Q: The target is a Streptomyces HicA family toxin, from a type II toxin-antitoxin system: MKRRDLMKRLKQIAAEKEVDFTGPEGSGRGRHETYKIGAVKVHVPRHSEIAEGTAESIIRTAVSTPSSRAKKGRTE

The starting binder is a nanobody: EVQLVESGGGLVQAGGSLRLSCAASGFTVSDHDMDWYRQAPGKQRVVVASIDDSGSTFYSNSVKGRFTISRDNAKNTVYLQMNSLKPEDTAVYYCAATFYDPGGGLHMYWGQGTQVTVSS

Predicted complex (target, then binder):
Amino acid sequence: MKRRDLMKRLKQIAAEKEVDFTGPEGSGRGRHETYKIGAVKVHVPRHSEIAEGTAESIIRTAVSTPSSRAKKGRTE
Amino acid sequence: EVQLVESGGGLVQAGGSLRLSCAASGFTVSDHDMDWYRQAPGKQRVVVASIDDSGSTFYSNSVKGRFTISRDNAKNTVYLQMNSLKPEDTAVYYCAATFYDPGGGLHMYWGQGTQVTVSS
Repeated sequence: MKRRDLMKRLKQIAAEKEVDFTGPEGSGRGRHETYKIGAVKVHVPRHSEIAEGTAESIIRTAVSTPSSRAKKGRTE
Repeated sequence: EVQLVESGGGLVQAGGSLRLSCAASGFTVSDHDMDWYRQAPGKQRVVVASIDDSGSTFYSNSVKGRFTISRDNAKNTVYLQMNSLKPEDTAVYYCAATFYDPGGGLHMYWGQGTQVTVSS
């Protein structure tokens, strides 16, 4: 998966959940960049292509982020 | 060198409409992901609308059907048309641009924000 496609998916997830999408945090050191989707941190590798298993794990973490407004009428 | 300047904010009555503009310099808006964020008092800043380099758009659930993001490549400007405004839409609205480095890094540029206030 291309890193840019993963980052677009993360931003879309944040928009759907109505939470902040911020980053990268820190000075850009190491092999990963840290982004926040609401209060949940995800660590994205600094490669232009990301292994599909790694990307799926990051997406699952992002999808698990609580929505800021989706409480009424739903039990999730 | 990269600059984003928002304008068009102001006071508007509920049910009204407003168009925000984001004039960009130092880069071409059609080459990047362009976003509108908003931050209401005491709330986190959230993405409300996005347009990518292919022209594909997405919206937060709270604004779908009411807000439209668009761009004018000749003017290097991104717009947010806000219709059927509600008091909950009161916020500072920020324009943002996302750059993808060849080495896989991501960098975001932000405007200074423009205030939108929706009164009942």

Where do they meet?

A: The structures and binding effects discussed here are all computed, not measured. With each chain numbered sequentially, binder D33, D35, D52 and D53 form salt bridges along a target helix bearing R4, K8 and K11. CDR3 reaches target R3 and Y35, and the framework lies against target A15 and the following loop.

Q: What does D33Y do in CDR1?

A: It is predicted to be damaging. The aspartate rested against target K8 and paired with K11. Tyrosine cannot supply that charge, but the mutant's placement is too uncertain to interpret.

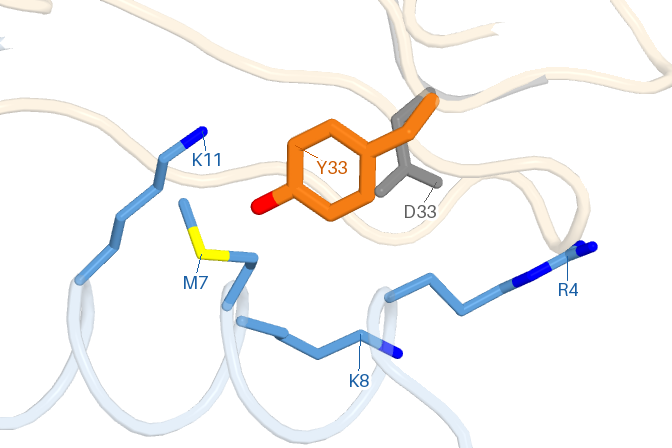
D33Y near target K8 and K11, with the old binder overlaid on the new pose, the old side chain gray, the new orange and target residues blue. Throughout, dashed lines are the polar contacts of just the one model drawn; a bond that most other predictions lack is treated as absent in the text.

Q: What about D52F/F58L/G105S?

A: This step is predicted to be strongly advantageous and becomes the running best. In CDR2, F52 trades a salt bridge with target K8 for packing, plausibly along the lysine's hydrocarbon stem, while L58 retains target K11 and Q12. In CDR3, S105 only grazes target R46 and H47, but Y100 gains a hydrogen bond to target R3 and packing against H47 and S48. No single mutation can take the credit.

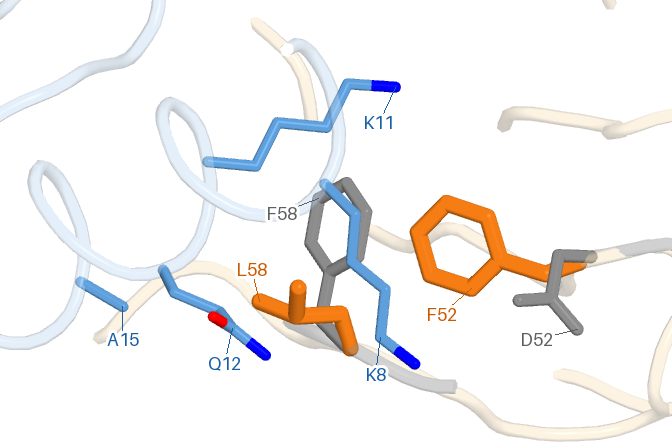
F58L and D52F with target K8, K11, Q12 and A15, the old binder overlaid on the new pose.

Q: On that design, how does D53E/L58V/L106F fare?

A: The prediction is that it is damaging. Binder E53 still pairs with target R4, and V58 still meets target K11 and Q12. In CDR3, however, F106 loses leucine's backbone hydrogen bonds to target R46, perhaps because the ring displaces the main chain.

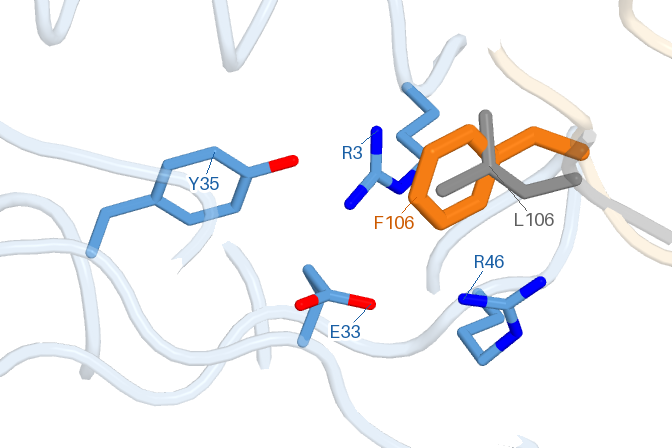
L106F with target R3, E33, Y35 and R46.

Q: And F99L/G103S in CDR3?

A: The pair is predicted to be advantageous and is carried forward. Binder position 99 has no lasting target contact either way, while S103 gains a backbone hydrogen bond to target H47. Either mutation might help shape the loop.

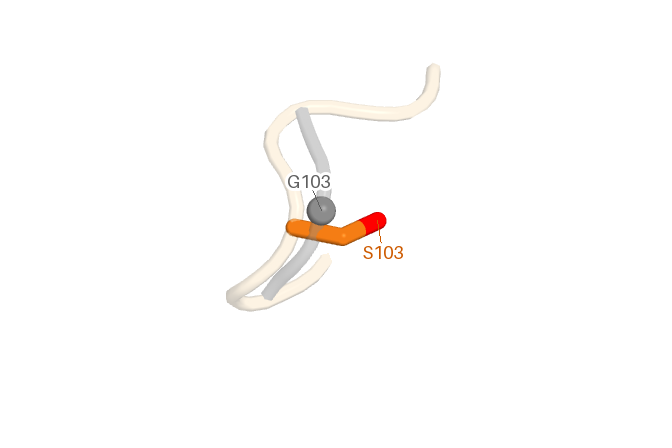
G103S, with no target residue near enough to draw.

Q: What happens with S56N/Y59T/G104L?

A: These are predicted to be severely damaging. In CDR2, N56 loses serine's hydrogen bond to target K8, and T59 loses a faint contact with target A15. Binder L104 keeps its backbone bond to target S48, but Y100 and S103 both let go of target H47, suggesting a disturbed CDR3.

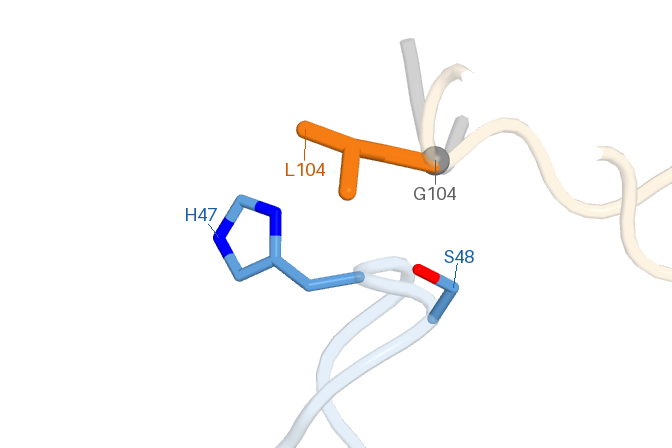
G104L beside target H47 and S48.

Q: How about L58Y/Y100D?

A: That is predicted to be highly damaging. Binder Y58 gains a hydrogen bond to the backbone of target F21, but D100 gives up tyrosine's hold on target R3 and H47 and scarcely reaches S48. The backbone bonds from binder S103 and G104 disappear too.

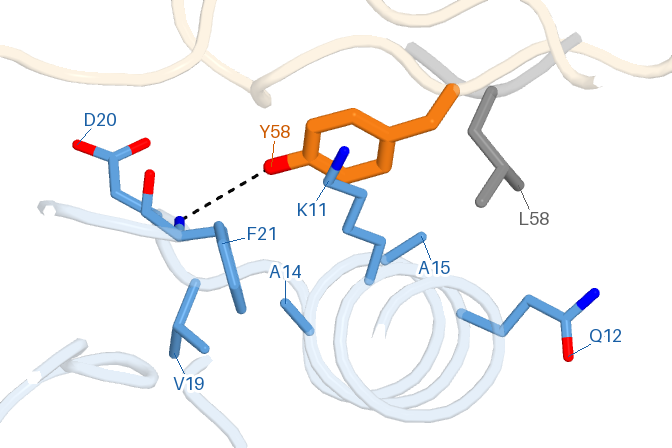
L58Y among target K11, Q12, A15 and F21.

Q: What does D33R do?

A: Arginine is predicted to be very damaging. In the running best, D33 only brushes target R4. A positive charge may be repelled by this basic helix, though there is no reliable pose to confirm it.

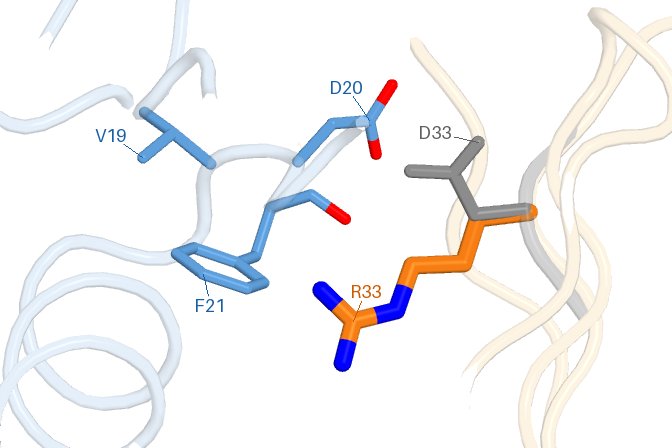
D33R with target V19, D20 and F21, the old binder overlaid on the new pose.

Q: And S56G/Y100F?

A: Together they are predicted to be damaging. Binder F100 preserves the ring's packing, but each mutation removes a hydroxyl and its hydrogen bond: position 56 to target K8, and position 100 to target R3. Either loss could contribute.

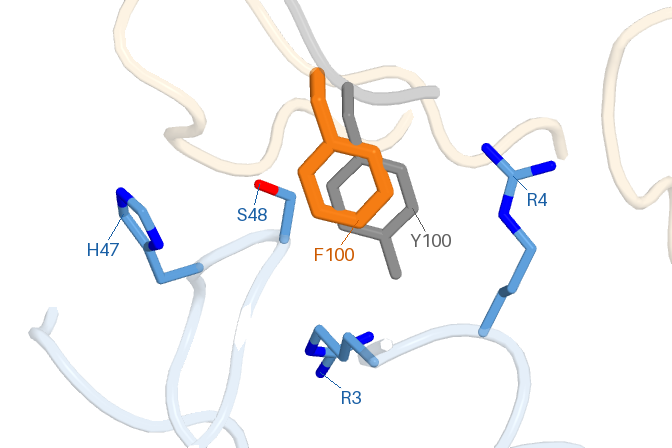
Y100F with target R3, R4, H47 and S48.

Q: What comes of S103Q/G104D?

A: It is predicted to be damaging. Binder D104 makes new hydrogen bonds with target H47 and S48, yet Q103 disengages and Y100 loses its bond to target R3. The gains apparently fail to cover the losses.

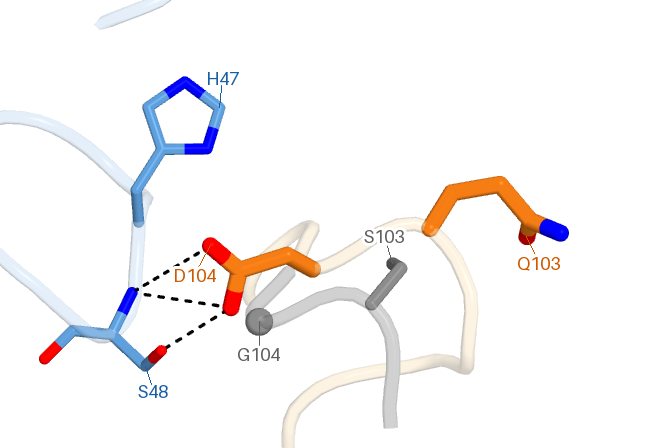
G104D and S103Q beside target H47 and S48.

Q: What about Y100D alone?

A: Even alone, it is predicted to be severely damaging. The ring's packing and the hydrogen bond to target R3 vanish, as do hydrogen bonds from binder S56, S103 and L106. Tyrosine seems to brace the surrounding interface in a way the short aspartate cannot.

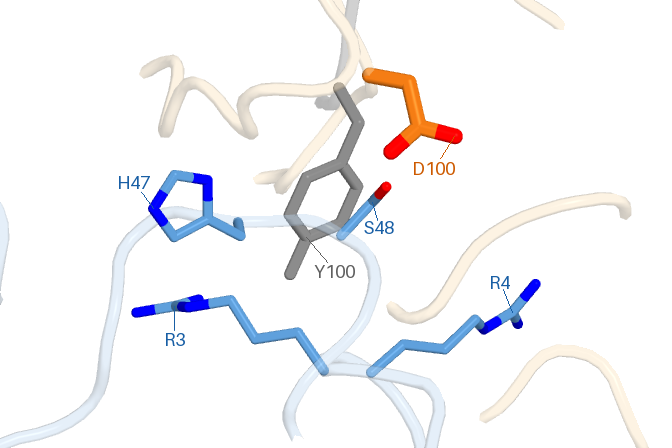
Y100D with target R3, R4, H47 and S48.

Q: How does T98D in CDR3 fare?

A: It is predicted to be advantageous and joins the running best. Threonine hardly reached target R3, whereas aspartate forms a salt bridge with it, the likely source of the gain. Binder D33 also pairs with target R4 and binder M108 meets target E33, although the bond from binder S56 to target K8 goes.

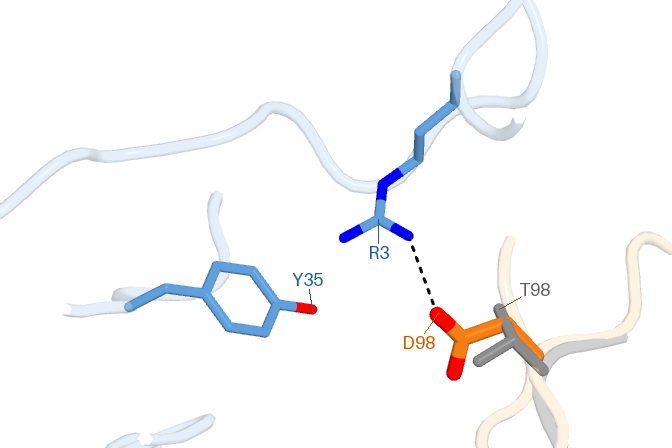
T98D with target R3 and Y35.

Q: And D53E/Y100L?

A: This combination is predicted to be strongly damaging. Binder E53 loses the salt bridge to target R4, L100 makes no stable contact, and CDR3's backbone bonds to target H47 and S48 break. Leucine may be a poor substitute for a flat ring, though its effect is not isolated.

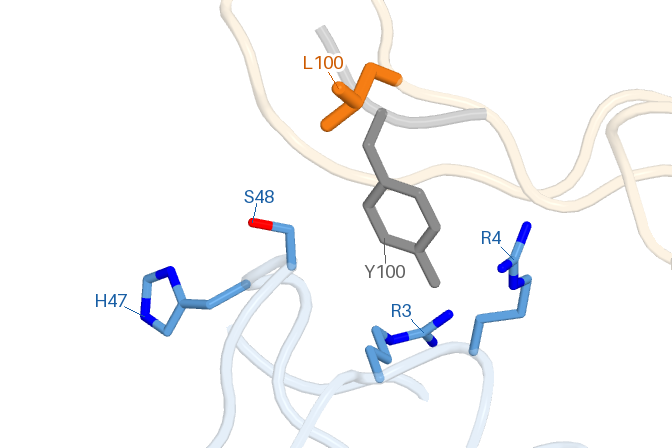
Y100L with target R3, R4, H47 and S48.

Q: What does H32F/D33Y do in CDR1?

A: It is predicted to be very damaging. Binder F32 finds no steady partner, and Y33 replaces the salt bridge to target R4 with packing against R4 and M7. Binder Y100 loses target R3 and H47, possibly through crowding by the new tyrosine.

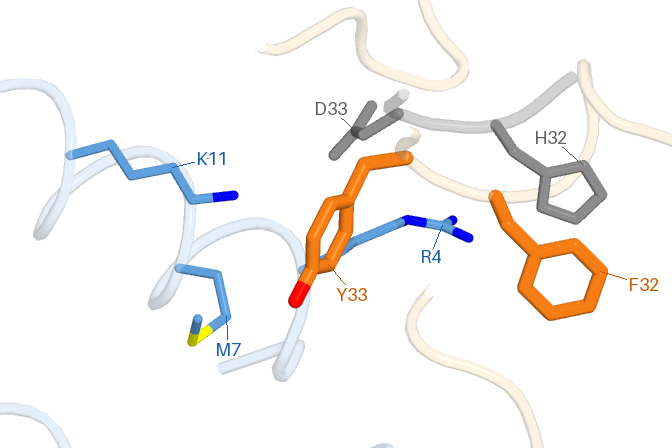
D33Y and H32F with target R4, M7 and K11.

Q: How about D53K/G104Q?

A: The pair is predicted to be tolerated, leaving the running best unchanged. Binder K53 puts a like charge beside target R4, while Q104 adds a hydrogen bond and packing with target S48. These may offset each other, or the salt bridge at position 53 may matter little.

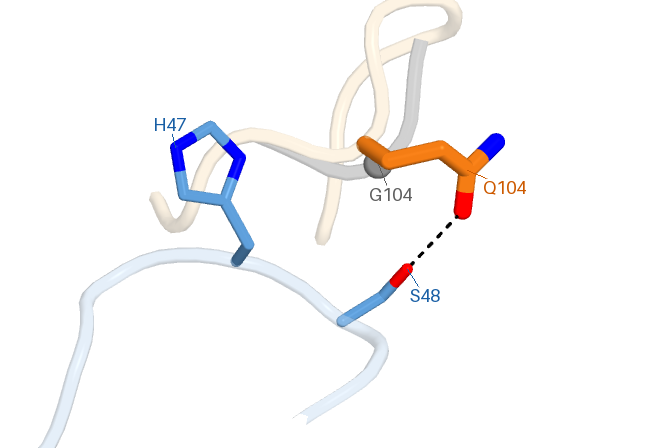
G104Q beside target H47 and S48.

Q: And D53Q/L106Q?

A: This step is also predicted to be tolerated, essentially neutral, and is not kept. Binder Q53 leaves target R4, while Q106 retains packing with target R3 and R46 and the backbone pairing with R46. That pairing may count for more than leucine's hydrophobicity.

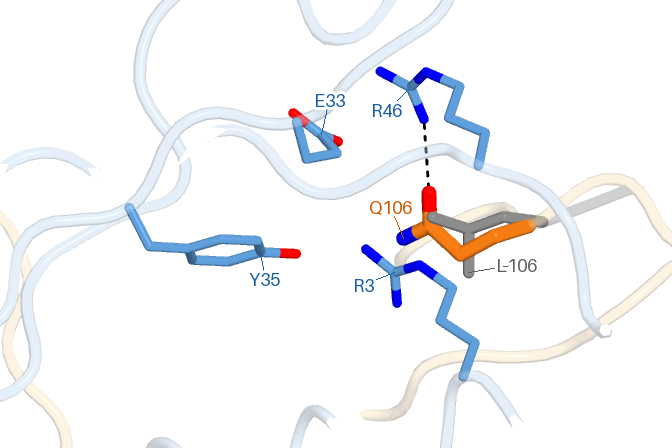
L106Q with target R3, E33, Y35 and R46.

Q: What about F52D/D98S/S105G?

A: These are predicted to be damaging. Binder D52 regains its salt bridge with target K8, and position 105 stays peripheral. However, S98 cannot pair with target R3, and binder D33 loses its bridge to target R4. Those losses, or the missing F52 ring, could explain the result.

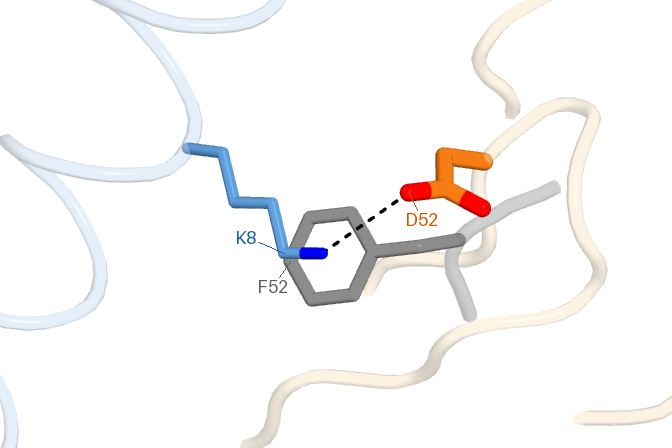
F52D beside target K8.

Q: Which design is best overall?

A: The one carrying D52F/F58L/T98D/F99L/G103S/G105S, predicted to be far better than the start, with a confidently modelled interface: EVQLVESGGGLVQAGGSLRLSCAASGFTVSDHDMDWYRQAPGKQRVVVASIFDSGSTLYSNSVKGRFTISRDNAKNTVYLQMNSLKPEDTAVYYCAADLYDPSGSLHMYWGQGTQVTVSS

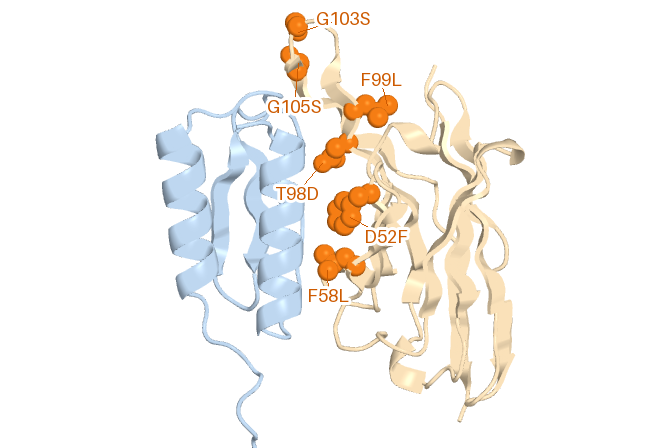
The final complex, with the target pale blue, the binder pale orange and side chains that differ from the start as orange spheres.

Q: What does this target want from a binder?

A: The predictions favor acidic side chains facing its basic helix: binder D98, D33 and D35 against target R3, R4 and K11, respectively. Binder D53 appears more negotiable. Farther along that helix, they favor hydrophobic packing from binder F52 and L58, though these arrived together with S105.

In CDR3, they favor tyrosine at 100, spanning target R3, H47 and S48, and residues at 103, 104 and 106 that preserve backbone bonds to the target's R46 to S48 loop. Serine, glycine and leucine serve there, with glutamine tolerated at 104 or 106 in paired mutations. They disfavor tyrosine or arginine at binder 33, loss of the ring at 100, and new contacts that come at the cost of CDR3's existing hold.